Scientist: The target is a carboxymuconolactone decarboxylase-like domain-containing protein.

Target sequence: MSRTHRTQTLDREVGRAMSALSAAAKRGFGDPALAELVMIRASQLNHCAFCLDMHLRLAGEHGGSEERIALLDAWEEAGDRYSERERAALALTEAVTVLTDGFVPDEVYDFAAEHFDQGELAHLIGLITVINGWNRLMVSRRVPPGGYRP

Starting minibinder sequence: GVAAMRARVNEVYSEAARRSGMPFLMALIVNDALDRVDLAELTDEEFEEFLQSLRDDLQDEINQ

Co-folded model of the target and the binder:
Amino acid sequence: MSRTHRTQTLDREVGRAMSALSAAAKRGFGDPALAELVMIRASQLNHCAFCLDMHLRLAGEHGGSEERIALLDAWEEAGDRYSERERAALALTEAVTVLTDGFVPDEVYDFAAEHFDQGELAHLIGLITVINGWNRLMVSRRVPPGGYRP
Amino acid sequence: GVAAMRARVNEVYSEAARRSGMPFLMALIVNDALDRVDLAELTDEEFEEFLQSLRDDLQDEINQ
Repeated sequence: MSRTHRTQTLDREVGRAMSALSAAAKRGFGDPALAELVMIRASQLNHCAFCLDMHLRLAGEHGGSEERIALLDAWEEAGDRYSERERAALALTEAVTVLTDGFVPDEVYDFAAEHFDQGELAHLIGLITVINGWNRLMVSRRVPPGGYRP
Repeated sequence: GVAAMRARVNEVYSEAARRSGMPFLMALIVNDALDRVDLAELTDEEFEEFLQSLRDDLQDEINQ
């Protein structure tokens, strides 16, 4: 069956604002390698092929291990492949992304607060928020993966 | 062919994305432009005009 045509109309002011939020969140978080893991995980959960393809390529530029990236979909069972700080960020990523499945439980938030100071935590939440926004924009428009070459 | 045209568009996209640091915005602009045209119906000259117009549009956005 033919797919429903999806509007590709762009409000550039919205696009620029989203880009500015991305930059501010990444800059304030201050951990590019972990930021890429967060963005990959959110993109996996939201089934955003465009976002996933792009961030997998960017993670490779930050020295990301192919093994760690391949295991990310099962990070909870991956043992010590992820530090406690990384596990805290990934747990928060899942809770904020699948918001209605527990509304960011206290246990998840408390674990993140053990590993991120208040400023870092605010930027981490902003980062998760913005990648979820991009996921929604790309999936709603059925934007295919590929094309980006860093 | 259309595959070759798309490869050319992807090159333009990738350069703008790298230069700007705004790969999502550049992708949205490119997707919007591609939605307004049927690549299979363009002559080679029309495709080159389309591609140049796209480069200009992306550069204008970068210059904002």

All structures and outcomes here are model predictions, untested by experiment.

On the binder, Glu61 forms salt bridges with target Arg12 and Arg16, and Gln64 rests against Arg16. How does Glu61→Lys/Gln64→Glu fare?

Colleague: Far worse than the starting design, in the predictions. Glu64 pairs with target Arg12, but Lys61 gives up both bridges and brings a positive charge near that arginine. Repulsion probably outweighs the new pairing.

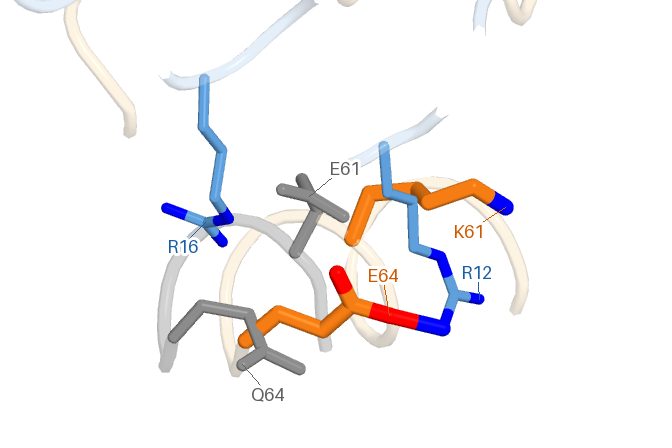
Glu61→Lys/Gln64→Glu beside target Arg12 and Arg16, with old side chains gray, new ones orange and target residues blue. In every panel, a dashed line is a polar contact in that particular model; the text goes by what most predictions agree on, which may be fewer bonds.

Scientist: Leu25, in the binder's second helix, lies against target Gly15 and Arg16. Is Leu25→Tyr worth synthesizing for tighter binding?

Colleague: Probably not on this background; predicted binding looks unchanged. The ring also reaches target Leu10 and Arg12, but binder Glu61 packs less against Arg16, perhaps offsetting the gain.

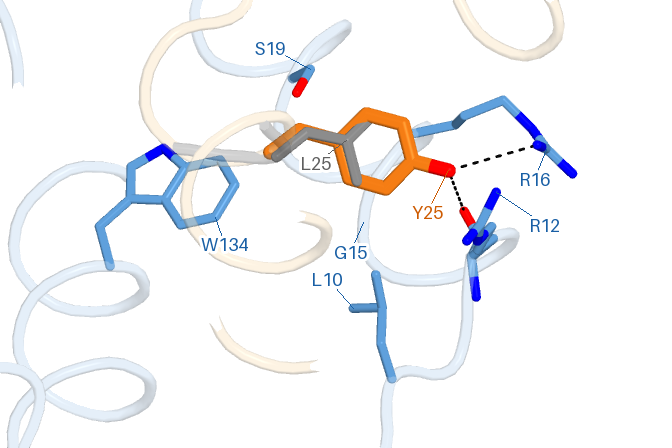
Leu25→Tyr with target Leu10, Arg12, Gly15 and Arg16.

Scientist: Arg18, in the first helix, hydrogen-bonds to the target's Arg149 backbone and touches Pro150. Is Arg18→Asp favourable?

Colleague: It is predicted to be neutral. Aspartate makes no lasting contact, so the arginine's interactions seem dispensable.

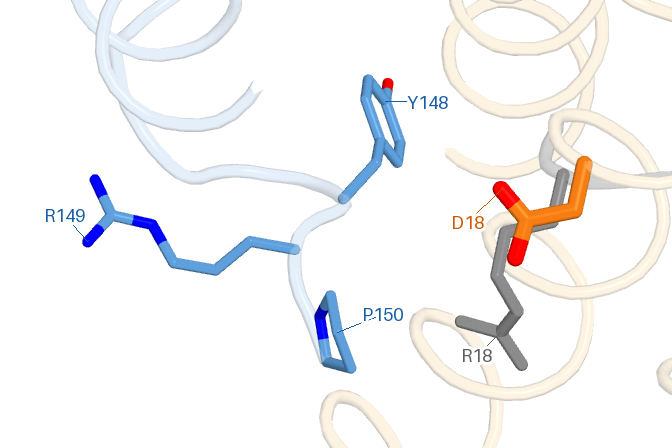
Arg18→Asp near target Tyr148, Arg149 and Pro150.

Scientist: Binder Asp35 hydrogen-bonds to target His5 and touches Gln8. Is the effect of Asp35→Asn positive, negative or null?

Colleague: Null, as modelled. Asparagine holds neither contact, suggesting that this edge of the interface contributes little.

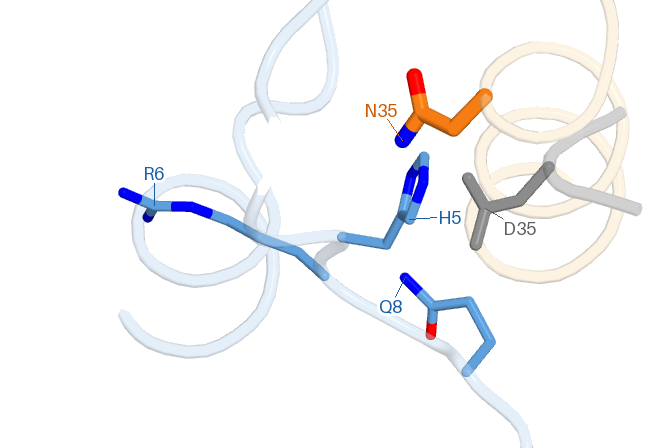
Asp35→Asn near target His5, Arg6 and Gln8.

Scientist: Binder Leu28 nestles against target Leu10, Met138 and Arg141. Should I expect Leu28→Arg to leave binding intact?

Colleague: Expect a large change for the worse. The mutant has no reliable predicted pose. A long, positive side chain probably cannot settle into a greasy site already bordered by arginine.

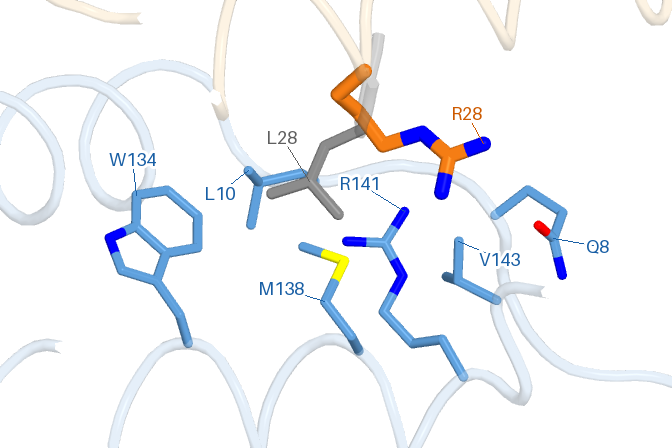
Leu28→Arg among target Leu10, Trp134, Met138 and Arg141.

Scientist: Binder Arg18 contacts target Arg149 and Pro150, Ile29 touches Leu10 and Arg12, Asp32 meets Gln8, and Asp35 meets His5 and Gln8. Where does Arg18→Trp/Ile29→Asp/Asp32→Met/Asp35→His stand against the incumbent, still the starting design?

Colleague: Far behind in the predictions, with no convincing placement on the target. Losing Ile29's hydrophobic packing is a plausible cause, but four simultaneous substitutions leave that open.

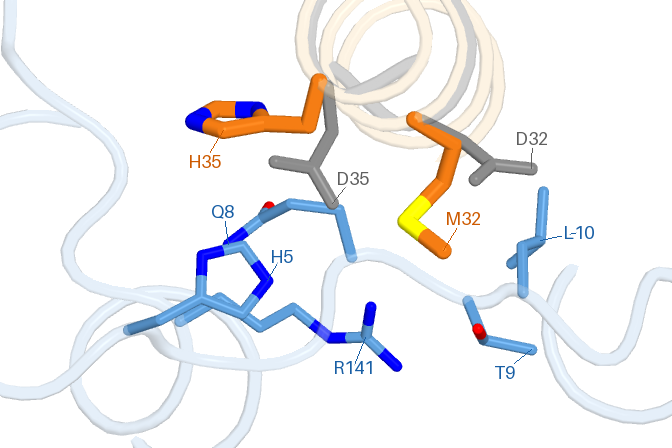
Asp32→Met/Asp35→His laid onto the earlier design's pose, near target His5, Gln8 and Arg141.

Scientist: Binder Ser14 hydrogen-bonds to the target backbone at Gly147 and Arg149, and Asn31 to target Gln8. How does Ser14→Ala/Asn31→Arg fare?

Colleague: It is predicted to fare worse. Arg31 bonds to the target backbone from Pro144 to Gly146, but Ala14 makes no steady contact and the binder shifts. Its first helix loses packing on target Gly147 and Tyr148, which may cost more than the arginine supplies.

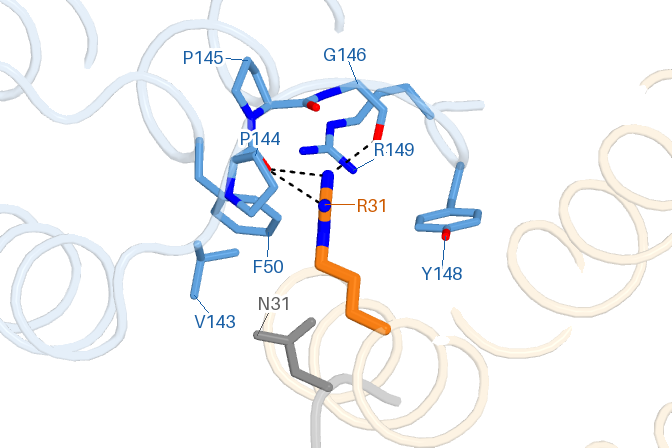
Asn31→Arg with target Phe50, Val143 and Pro144 through Gly146.

Scientist: Pro23, at the start of the second helix, touches target Met54 and Tyr148. Is Pro23→Glu worth making?

Colleague: No, it is expected to bind worse. Glutamate keeps Met54 but loses Tyr148, and nearby contacts rearrange. Proline's compact, nonpolar ring probably suits this spot better than a flexible acid.

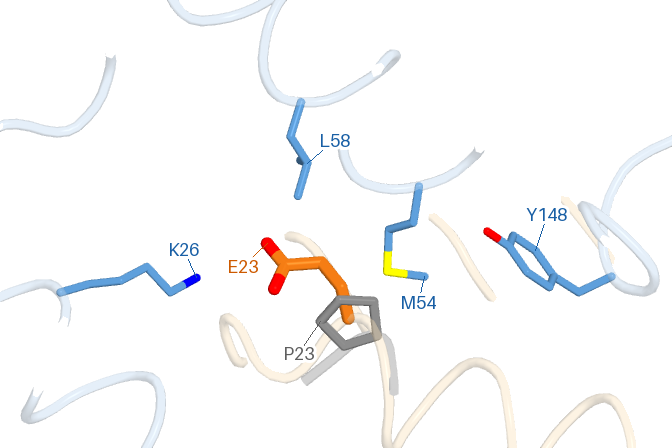
Pro23→Glu near target Met54 and Tyr148.

Scientist: Binder Asn31 bonds to target Gln8, and Asp35 to His5. Is Asn31→Tyr/Asp35→Gln favourable?

Colleague: The prediction is neutral. Tyr31 rests on target Val143 and Pro144, Gln35 finds no steady partner, and the first helix loses hold of target Gly147. Gains and losses may cancel.

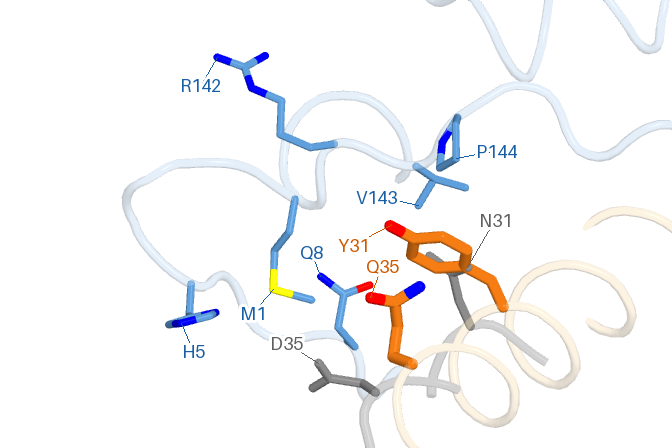
Asn31→Tyr/Asp35→Gln near target His5, Gln8, Val143 and Pro144.

Scientist: Binder Arg6 has no steady contact, Ser14 bonds to the target's Gly147 and Arg149 backbone, and Met22 touches Ser19. Phe24 sits among target Phe50, Cys51, Met54, His55, Trp134 and Met138. What is the effect of Arg6→Glu/Ser14→Asn/Met22→Gln/Phe24→Tyr?

Colleague: Positive, by prediction, and this mutant becomes the incumbent. Tyr24 keeps the pocket contacts and adds a hydrogen bond to target His55. Asn14 retains the backbone bonds and reaches target Tyr148, while Gln22 only grazes Ser19 and Glu6 stays out of contact. The added bond and packing may both help, but no substitution is isolated.

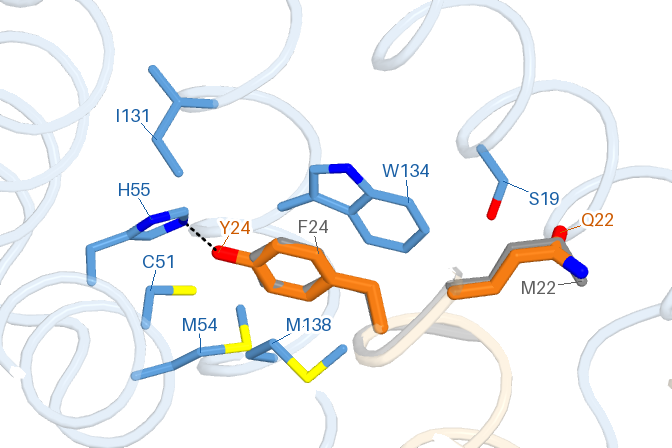
Phe24→Tyr/Met22→Gln with target Ser19, Met54, His55, Trp134 and Met138.

Scientist: Asp57, in the third helix, forms a salt bridge with target Arg12. Would Asp57→Glu change binding?

Colleague: It should leave predicted binding intact. Glutamate keeps the bridge, so charge seems to matter more than length here.

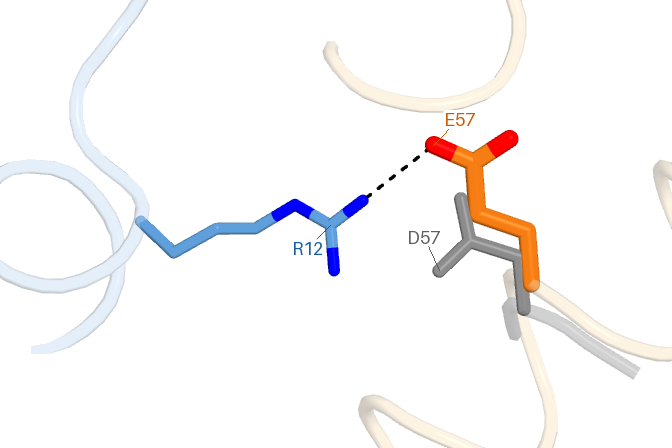
Asp57→Glu beside target Arg12.

Scientist: Binder Asn14 holds the target's Gly147–Arg149 stretch, Asn31 contacts Arg3 and Val143, Asp32 pairs with Arg141, and Asp35 brushes the target's N-terminal segment. Where does Asn14→Asp/Asn31→Tyr/Asp32→Thr/Asp35→Glu stand?

Colleague: Far behind the incumbent, as computed. Tyr31 and Glu35 find contacts at target Arg142–Pro144 and Thr7, but Thr32 loses the salt bridge. Asp14 keeps only a bond to the target's Arg149 backbone. Aspartate lacks asparagine's side-chain hydrogen-bond donor, which may contribute, though the blame cannot be apportioned.

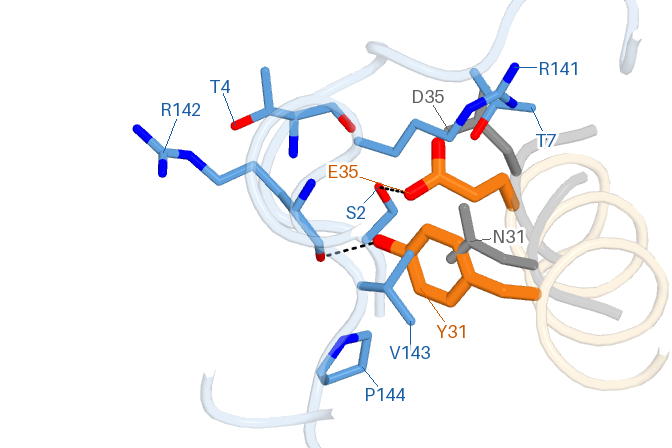
Asn31→Tyr/Asp35→Glu near target Thr7 and Arg142 through Pro144.

Scientist: Binder Asn10 skims target Gly146 and Gly147, while Tyr13 lies on Gly147 and Tyr148. How does Asn10→His/Tyr13→Ile fare?

Colleague: Far worse, the predictions say. His10 bonds to the target's Gly146 backbone, but Ile13 misses Tyr148, and binder Asn14 loses its bond to Gly147. A branched side chain may cover this loop less well than a flat ring.

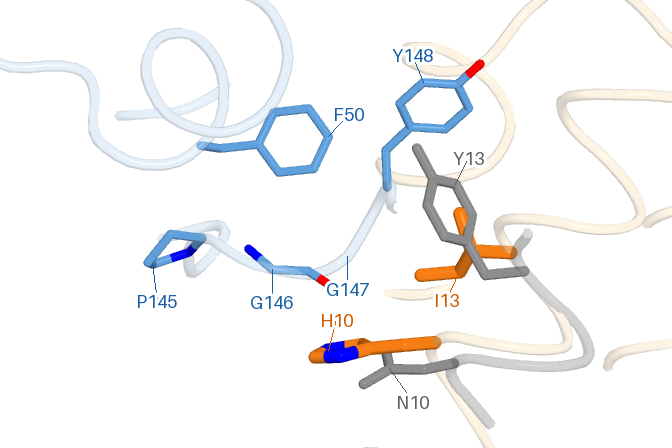
Asn10→His/Tyr13→Ile beside target Gly146, Gly147 and Tyr148.

Scientist: Binder Leu34 only brushes target Arg3, and Glu61 bridges Arg12 and Arg16. Is Leu34→Gly/Glu61→Val worth synthesizing?

Colleague: No, it is predicted to bind far worse, and no dependable pose emerges. Valine cannot pair with the arginines, and glycine may destabilize the binder's second helix. Either could be responsible.

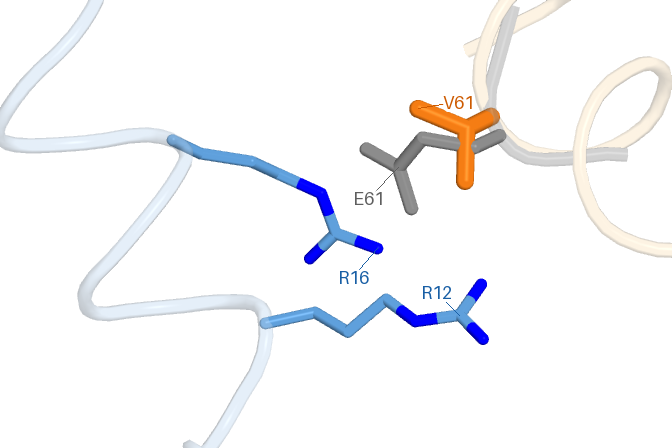
Glu61→Val laid onto the earlier design's pose, beside target Arg12 and Arg16.

Scientist: Binder Ile29 leans on target Arg12. Is Ile29→Lys favourable?

Colleague: No, the prediction is unfavourable. Lysine makes no stable contact, and the salt bridges from binder Asp57 to Arg12 and Asp32 to Arg141 disappear. Replacing nonpolar packing with positive charge probably unsettles this basic patch.

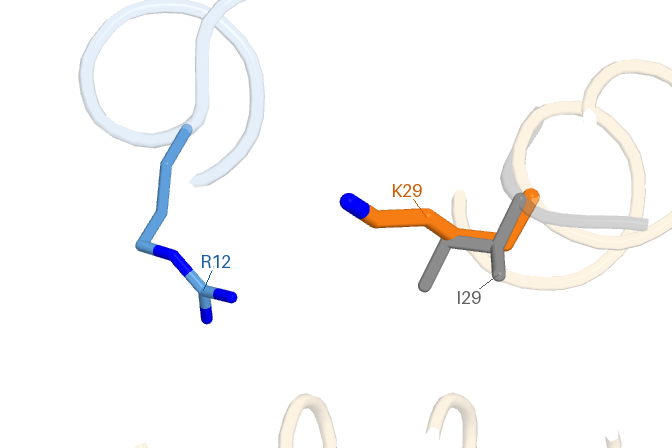
Ile29→Lys near target Arg12.

Scientist: Binder Tyr13 covers target Gly147 and Tyr148, and Leu25 touches Gly15 and Arg16. Is the effect of Tyr13→Asp/Leu25→Gln positive, negative or null?

Colleague: Strongly negative in the predictions, which give no trustworthy complex. Two packing residues become polar together, probably weakening both patches.

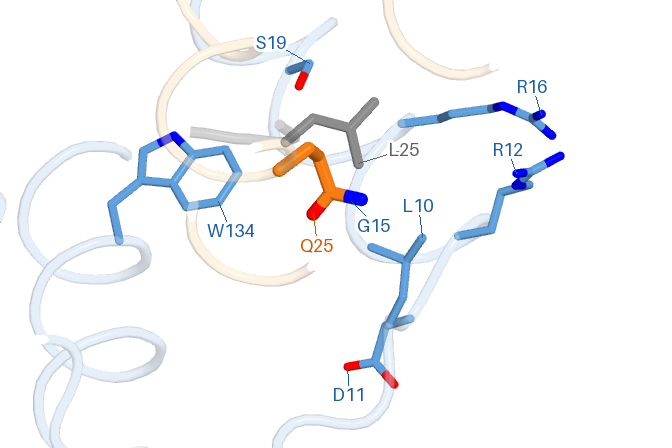
Leu25→Gln near target Leu10, Gly15, Arg16 and Ser19.

Scientist: Binder Asn10 lightly touches target Gly146 and Gly147, and Asp32 pairs with Arg141. Would Asn10→Met/Asp32→His leave binding intact?

Colleague: Yes, as modelled. Met10 rests on target Gly147, while His32 touches Leu10 and bonds to the Gln8 backbone. The Arg141 salt bridge appears replaceable.

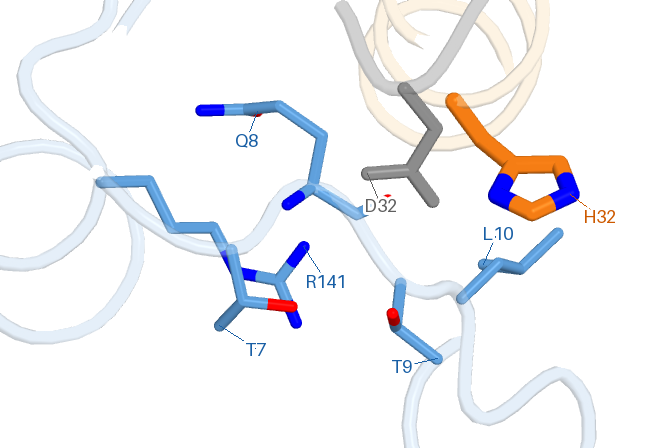
Asp32→His near target Gln8, Leu10 and Arg141.

Scientist: The incumbent's Leu25 still lies against target Gly15 and Arg16. Where does Leu25→Tyr stand on this background?

Colleague: Ahead in the predictions, so it becomes the incumbent. The ring spans target Leu10, Gly15, Arg16 and Ser19, and binder Asn10 gains a bond to the Gly147 backbone, although Asp32 loses its bridge. This substitution was neutral earlier, so the benefit may depend on the new neighbours, such as binder Gln22 and Tyr24.

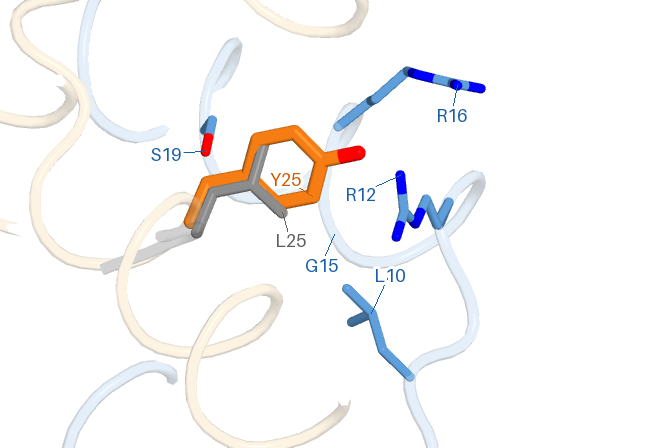
Leu25→Tyr with target Leu10, Gly15, Arg16 and Ser19.

Scientist: Binder Tyr13 now touches target Tyr148, and Ala27 touches Phe50. How does Tyr13→Trp/Ala27→Met fare?

Colleague: It is predicted to fare better and takes over as incumbent. Trp13 spans target Phe50, Gly146 and Tyr148, while Met27 keeps the contact with Phe50. Larger side chains probably cover this aromatic surface more fully, though their separate contributions are unknown.

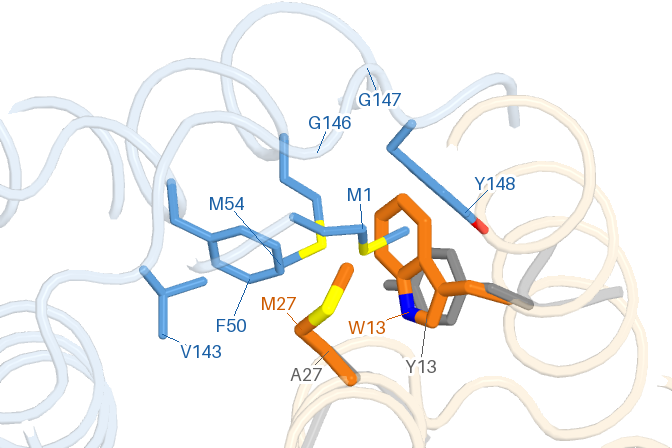
Tyr13→Trp/Ala27→Met with target Phe50, Gly146 and Tyr148.

Scientist: Which design is best overall?

Colleague: That one, with a confidently modelled interface and far better predicted binding than the start. It carries Arg6→Glu/Tyr13→Trp/Ser14→Asn/Met22→Gln/Phe24→Tyr/Leu25→Tyr/Ala27→Met.

Final sequence: GVAAMEARVNEVWNEAARRSGQPYYMMLIVNDALDRVDLAELTDEEFEEFLQSLRDDLQDEINQ

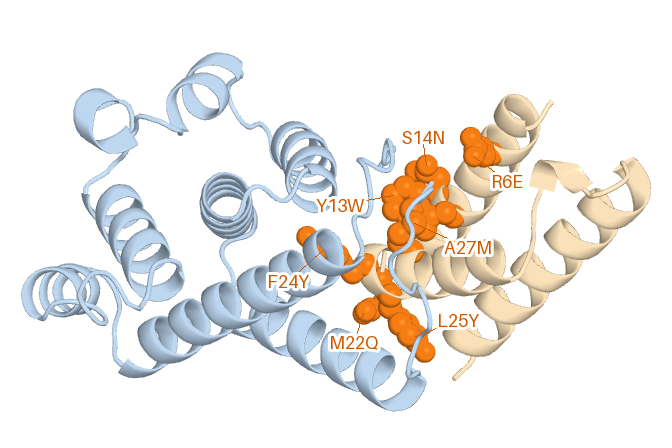
The final complex, with the target pale blue, the binder pale orange and side chains that differ from the start as orange spheres.

Scientist: What does this target want from a binder?

Colleague: The predictions favour a largely hydrophobic second helix. Binder Tyr24 fills the pocket lined by target Phe50, Met54, Trp134 and Met138, and bonds to His55. Around it, they favour keeping Pro23, Leu28 and Ile29, with tyrosine at 25 in the right background and methionine acceptable at 27.

On the first helix, they favour a large aromatic at 13 and a neutral hydrogen-bonding residue at 14, facing the target's Gly146–Arg149 loop. On the third, they favour acids at 57 and 61, opposite target Arg12 and Arg16. Binder positions 10, 18, 31, 32 and 35 tolerate some substitutions.

They argue against positive charge at binder positions 28, 29 and probably 61, glutamate at 23, and, on the evidence of combined mutants, losing the ring at 13 or the acid at 61.